Engineer: This site on the regulatory phage protein cox mixes greasy and aromatic side chains with polar groups. How does a binder cover the former while giving the latter partners to replace water?

The target sequence is: MIKSDHTGQYPVDAVTIEKFSELIGKTDEAVRLMIKREKLPVVDFKDPNKPNSRVSETWIYLPEFNRIVQEAYFNRPAEERDAWLKWLGL

The starting helical minibinder is: SAESLRAFNEYMIDIYARTPRQRAKLERVAQRLLDAYAESGGKADPDFLRGLMLFAVGYVLRND

In silico complex, binder last:
């Protein structure tokens, strides 16, 4: 899902740190550092049956990650974007 | 690596392509990116290529 304004969030669109590391070809440690430095969009899951728990699971929210990367490319000068589209056959 | 780049591209196609036409376009883009990586002897920046794949996903979903 490219557009991130859907209500009711899609949990299958979030991935574990381990899966994200596989997808981007980095170590789990590198990904955790990126999260610590606030470079990655995350969601924290808390068990609703334990509302006062300090324990949460951190997952990478892929739609927002993908949107951020896409915006960086879409914000380049039109000449660059057109050259990329032509090269990609789009 | 080429294997990692292929896995990334396939995963993004699986979660974003909504029609056979979109899937076909994205599969062609993915193959082009893998060919470019191979032609570079593995020297092309895989982070840049992953970014181009996501750019293509965004473009195809907006225009197709």
């Amino acid at each position: 899902m490219i557009k991130s304004d859907h209500t009711g969030q899609y949990p299958v669109d979030a991935v574990t740190i381990e899966k994200f590391s596989e997808l981007i070809g980095k170590t789990d440690e590198a990904v955790r550092l990126m999260i610590k430095r606030e470079k990655l969009p995350v969601v924290d899951f808390k068990d609703p049956n334990k509302p006062n728990s300090r324990v949460s699971e951190t997952w990478i929210y892929l739609p927002e990650f993908n949107r951020i990367v896409q915006e960086a490319y879409f914000n380049r000068p039109a000449e660059e974007r057109d050259a990329w589209l032509k090269w990609l056959g789009l | 690596s080429a294997e990692s780049l292929r896995a990334f591209n396939e995963y993004m196609i699986d979660i974003y392509a909504r029609t056979p036409r979109q899937r076909a376009k994205l599969e062609r883009v993915a193959q082009r990116l893998l060919d470019a990586y191979a032609e570079s002897g593995g020297k092309a920046d895989p982070d840049f290529l992953r970014g181009l794949m996501l750019f293509a996903v965004g473009y195809v979903l907006r225009n197709d």

Analyst: We can follow that through the replacements, comparing each trial with the best design so far. All structures and binding outcomes here are computed, and none is measured.

Engineer: Would R50K hurt the binder's grip on the target?

Analyst: Yes, it is predicted to weaken binding greatly. Arg50, on binder helix 3, hydrogen-bonds to the backbone of target Leu23 and Ile24 and rests against Ile24. Lysine yields no reliable pose, perhaps because its amine cannot reproduce arginine's broad spread of donors.

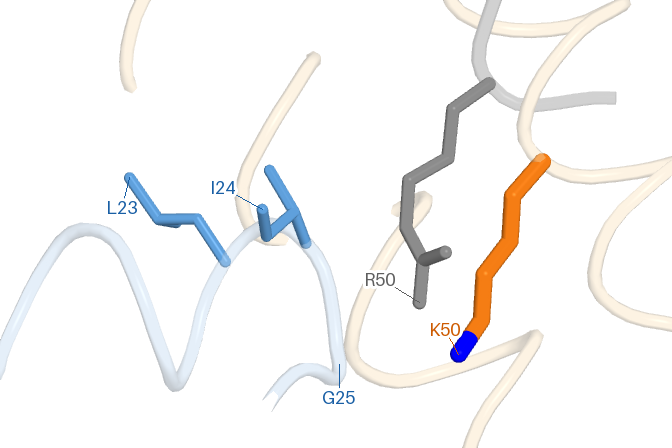
R50K beside target Leu23 and Ile24, with the old side chain gray, the new one orange and target residues blue. Dashes in these pictures mark polar contacts in a single prediction; only those that persist from model to model count as bonds in the text.

Engineer: What does Y59L do to the interaction?

Analyst: It loosens the predicted interaction sharply. Tyr59, on binder helix 3, covers target Leu85 and Leu90, while leucine reaches only Leu90. The pose shifts, adding contacts to target Trp84 and Arg76 but costing helix 1 contacts with target Lys19, Leu23 and Leu62.

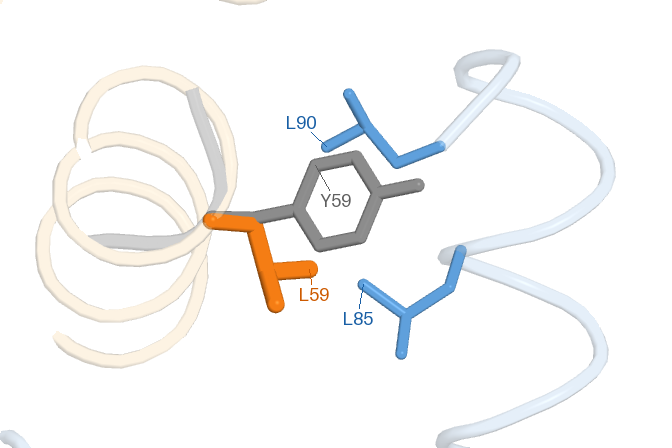
Y59L near target Leu85 and Leu90, with the old binder laid onto the new pose.

Engineer: Is binding gained or reduced with L54M?

Analyst: Much reduced, in the prediction. Leu54, on binder helix 3, sits against target Asn66 and Val69 and makes a backbone hydrogen bond to Gln70. Methionine is also hydrophobic, yet leaves the placement uncertain, suggesting that leucine's branched shape matters.

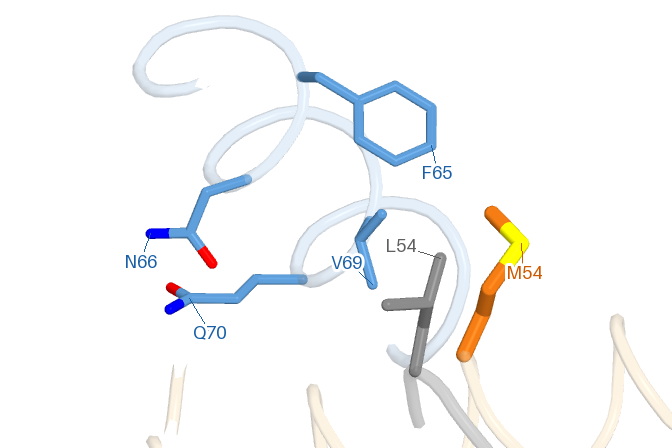
L54M among target Asn66, Val69 and Gln70.

Engineer: Does M12Q hurt binding?

Analyst: No, it is predicted to help, and it is kept. Met12, on binder helix 1, simply leans on target Asn66, whereas glutamine hydrogen-bonds to it, plausibly a better match for an amide. Binder Tyr11 also gains contact with target Val15.

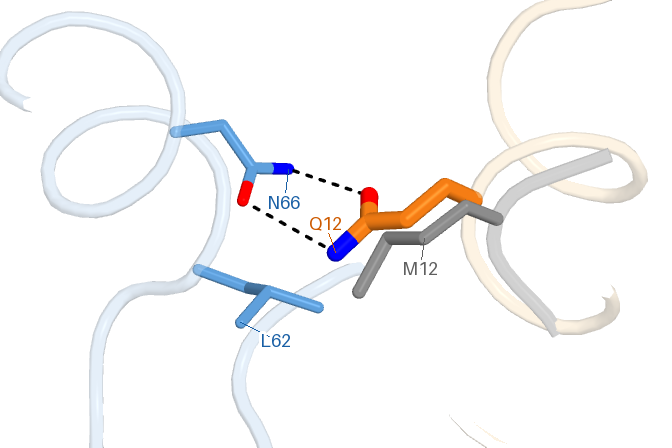
M12Q beside target Leu62 and Asn66.

Engineer: Evaluate I15N: better binder, worse binder, or equivalent?

Analyst: A worse binder, as modelled. Ile15, on binder helix 1, only grazes target Asp13 and Leu62. Asparagine finds no lasting partner, and binder Tyr11 loses target Val15, so the cost may be indirect.

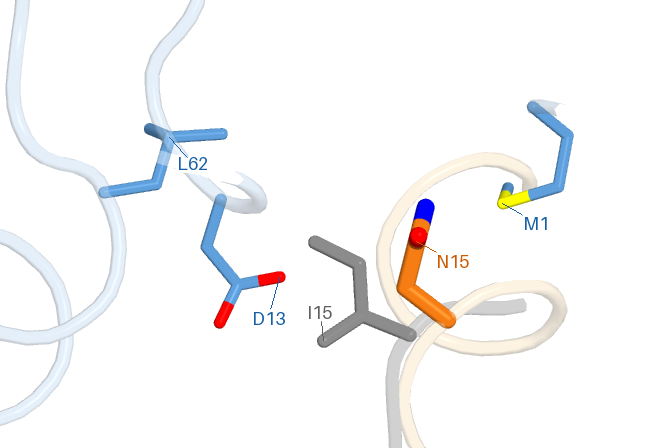
I15N near target Asp13 and Leu62.

Engineer: Would Y11E, I15R and R62E together hurt the grip?

Analyst: Yes, predicted binding falls steeply, and no dependable pose emerges. Binder Tyr11 lies against target Val15, Lys19, Leu23 and Leu62, and binder Arg62 against target Phe74. Carboxylates probably suit these largely nonpolar contacts poorly, but blame cannot be divided among the three replacements.

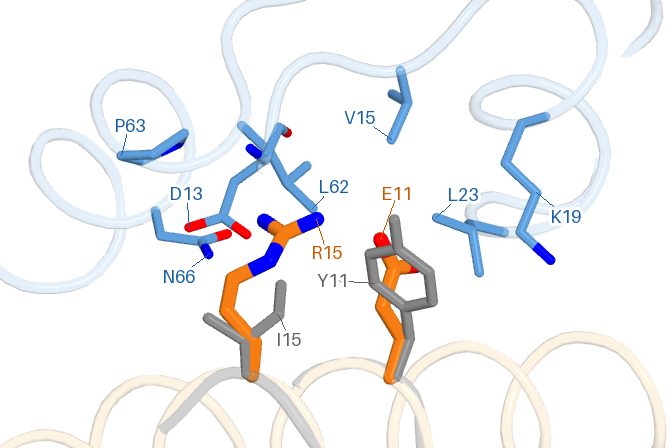
Y11E and I15R laid onto the earlier design's pose, near target Asp13, Val15, Leu23 and Leu62.

Engineer: Say what F55N does to the interaction.

Analyst: It loosens the modelled interaction severely. Phe55, on binder helix 3, nestles among target Tyr73, Phe74, Arg81, Trp84 and Leu85. Asparagine gives no convincing pose, and is presumably too small and polar for this aromatic pocket.

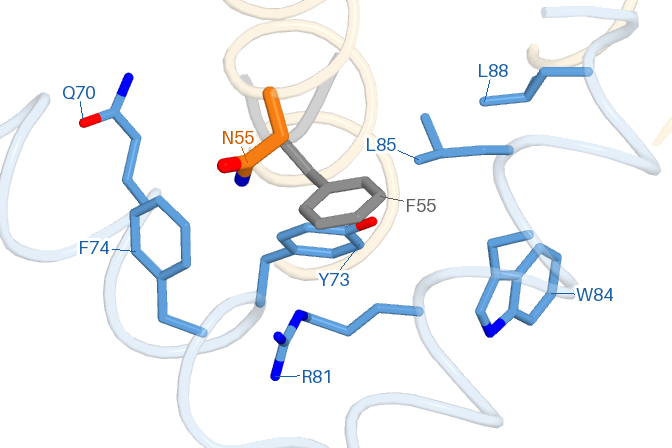
F55N among target Tyr73, Phe74, Trp84 and Leu85.

Engineer: Is binding gained or reduced with F48H?

Analyst: Gained, by prediction, so it joins M12Q. On binder helix 3, His48 preserves phenylalanine's packing against target Tyr73 and Trp84 and its backbone hydrogen bond to Tyr73. It adds another hydrogen bond to Tyr73, the likely benefit of a ring containing nitrogen.

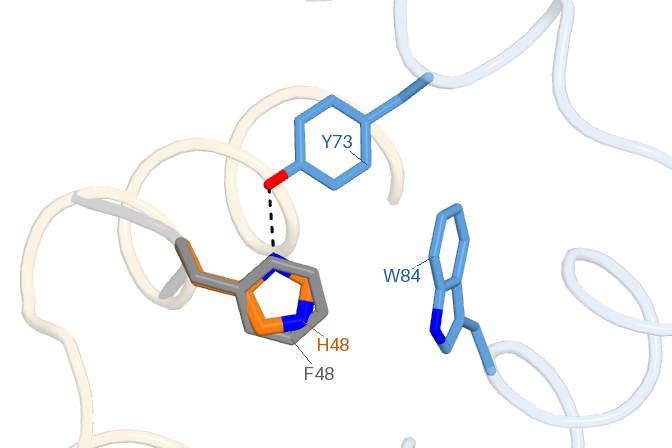
F48H beside target Tyr73 and Trp84.

Engineer: Does combining A7M, Y11F and I15R hurt binding?

Analyst: Yes, it is predicted to hurt badly. All three lie on binder helix 1, where Ala7 just brushes target Glu22 and Leu23. Methionine might crowd that spot, but without a trustworthy pose the contacts cannot identify the cause.

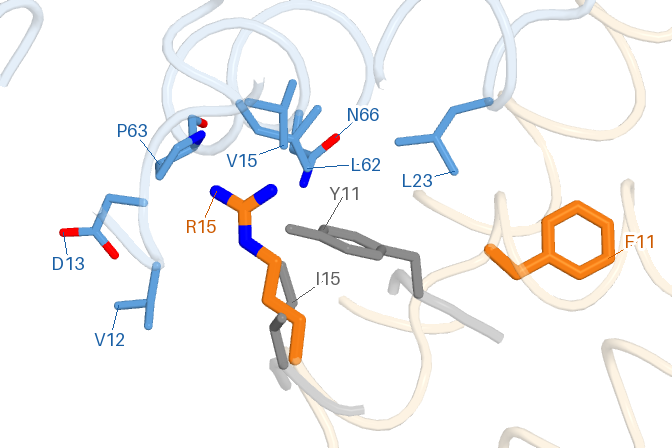
Y11F and I15R laid onto the earlier design's pose, near target Asp13, Leu23 and Leu62.

Engineer: Evaluate Y11F, I15R and Y16E: better, worse, or equivalent?

Analyst: A better predicted binder, and all three carry forward. Binder Phe11 keeps tyrosine's contacts, and Glu16 hydrogen-bonds to target Asn66 as Tyr16 does. Where isoleucine only skims target Leu62, Arg15 packs against it, forms a salt bridge with target Asp13 and hydrogen-bonds to the backbone of target Val12. Binder Phe8 adds target Ile24 and Phe65, and binder Asp47 regains its starting salt bridge to target Lys26.

Arg15 looks useful, but no replacement is isolated. Y11F and I15R also appear in the preceding trial, so the difference could come from retaining Ala7, adding Glu16, or both.

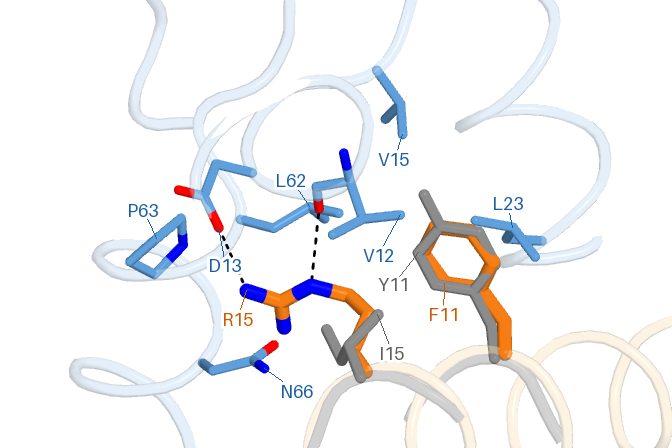
Y11F and I15R near target Val12, Asp13, Leu23 and Leu62.

Engineer: Would S4V, F8I and F55W hurt the grip?

Analyst: Yes, expected binding is far weaker, with no settled pose. Binder Ser4 lightly touches target Glu22 through Gly25, while both phenylalanines are well packed. Isoleucine may underfill one site or tryptophan overfill the other, though the effects cannot be separated.

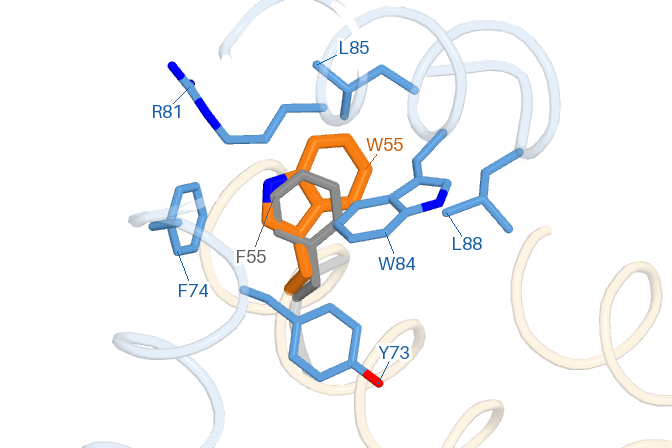
F55W laid onto the earlier design's pose, among target Tyr73, Phe74 and Trp84.

Engineer: What does L54N do to the interaction?

Analyst: It greatly loosens the computed interaction, leaving the binder without a clear placement. Asparagine probably cannot replace leucine's packing against target Asn66 and Val69. Given the methionine result, both shape and nonpolar character seem to count.

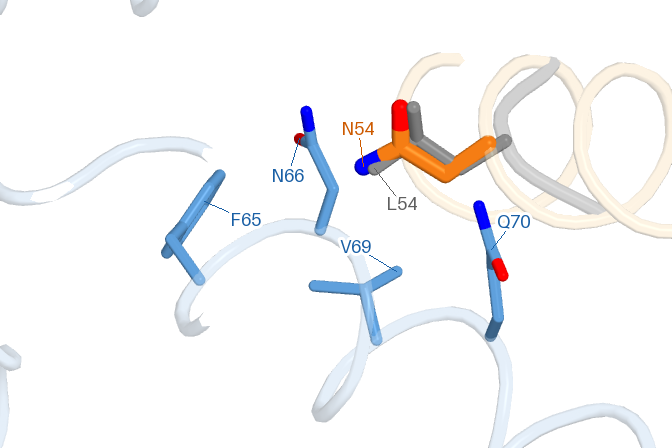
L54N among target Asn66, Val69 and Gln70.

Engineer: Is binding gained or reduced with F55V?

Analyst: Heavily reduced, as predicted. Valine retains target Tyr73 but loses Phe74, Arg81, Trp84 and Leu85, so hydrophobicity without reach appears insufficient. Elsewhere, binder Phe8 loses target Phe65, while binder Ser4 gains a hydrogen bond to the backbone of target Glu22.

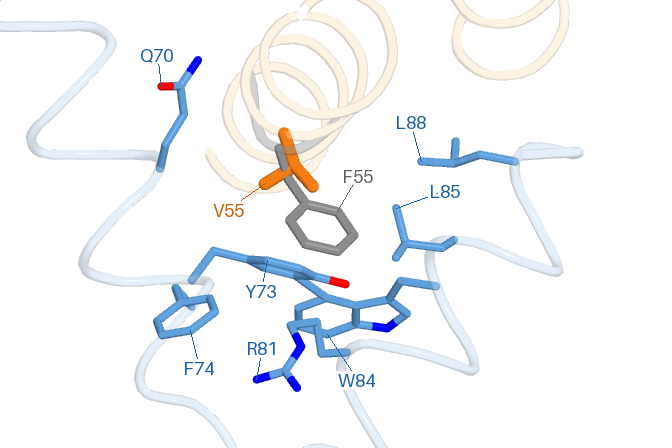
F55V among target Tyr73, Phe74, Arg81, Trp84 and Leu85.

Engineer: Does R62K hurt binding?

Analyst: No, predicted binding is essentially unchanged. Arg62, on binder helix 3, rests on target Phe74, whereas lysine makes no consistent contact, suggesting that this packing contributes little. The best design so far keeps arginine.

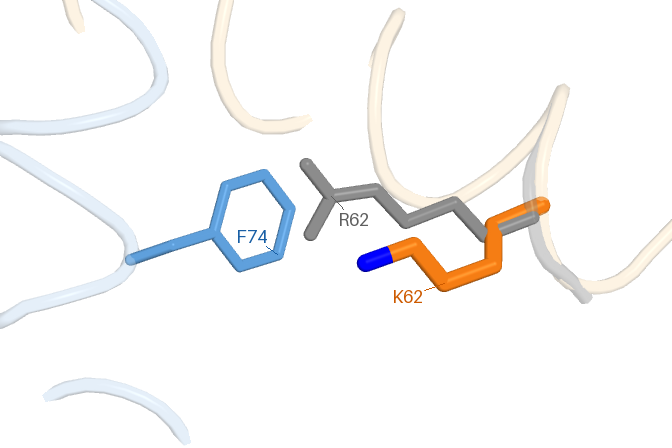
R62K beside target Phe74.

Engineer: Evaluate F8L: better, worse, or equivalent?

Analyst: A far worse binder, by prediction. Phe8, on binder helix 1, spans target Leu23, Ile24 and Phe65. Leucine holds only Leu23, apparently lacking the breadth to cover this hydrophobic patch.

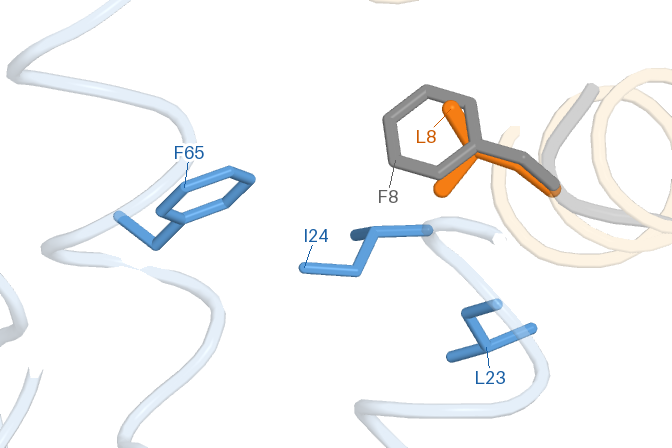
F8L beside target Leu23, Ile24 and Phe65.

Engineer: Would Y59F hurt the grip?

Analyst: No, binding is expected to hold steady, and Tyr59 stays. Either ring covers target Leu85 and Leu90, which leucine cannot manage, so the ring seems to matter more than the hydroxyl. Binder Ser4 gains hydrogen bonds to the backbone of target Glu22 and Gly25, while binder Phe8 loses target Phe65.

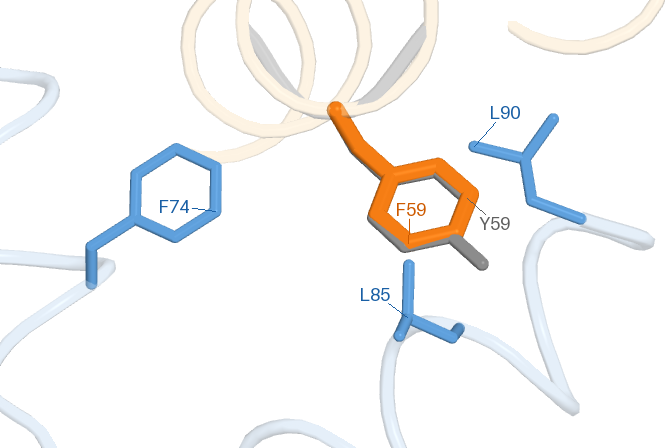
Y59F near target Leu85 and Leu90.

Engineer: Say what A7E, F55R and Y59F do to the interaction.

Analyst: They loosen the predicted interaction drastically, and no credible pose remains. Y59F is tolerated alone, so suspicion falls on putting arginine into the aromatic pocket. Binder Glu7, replacing an alanine that brushes target Leu23, could contribute too.

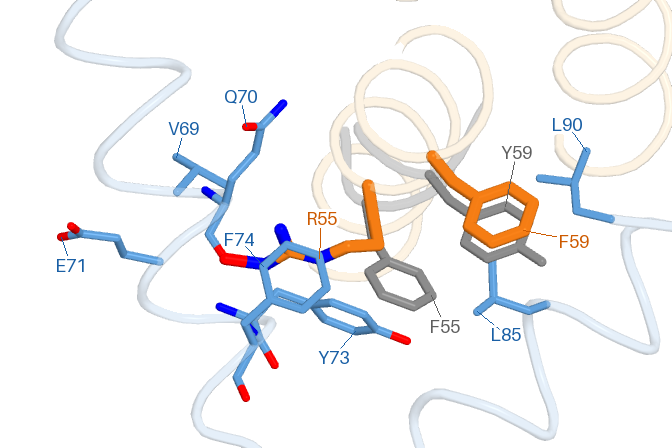
F55R and Y59F near target Tyr73, Phe74, Leu85 and Leu90.

Engineer: Which design is best overall?

Analyst: The one carrying Y11F, M12Q, I15R, Y16E and F48H. It is predicted to bind far better than the start, with a confidently modelled interface.

Its sequence is: SAESLRAFNEFQIDREARTPRQRAKLERVAQRLLDAYAESGGKADPDHLRGLMLFAVGYVLRND

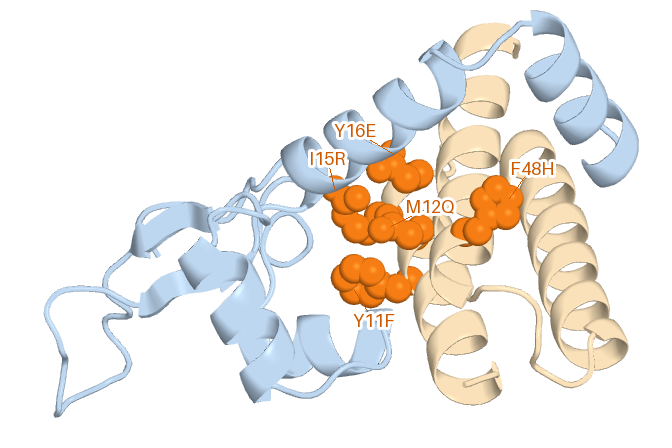
The whole final complex, with the target pale blue, the binder pale orange and side chains that differ from the start as orange spheres.

Engineer: What does this target want from a binder?

Analyst: The predictions favor closely fitted hydrophobic side chains: binder Phe55 in the pocket around target Tyr73, Phe74 and Trp84, Leu54 against target Val69, and Phe8 across target Leu23, Ile24 and Phe65. They also favor a ring at binder position 59, over target Leu85 and Leu90, and every improved design keeps one at position 11.

Around that core, they favor polar groups with definite partners: binder Arg50 to the target backbone at Leu23 and Ile24, Gln12 to target Asn66, and His48 to target Tyr73. Binder Arg15, paired with target Asp13, is supported only together with Phe11 and Glu16. They disfavor shrinking the rings at binder positions 8, 55 and 59, putting asparagine at 15, 54 or 55, and even such mild-looking replacements as lysine at 50 or methionine at 54.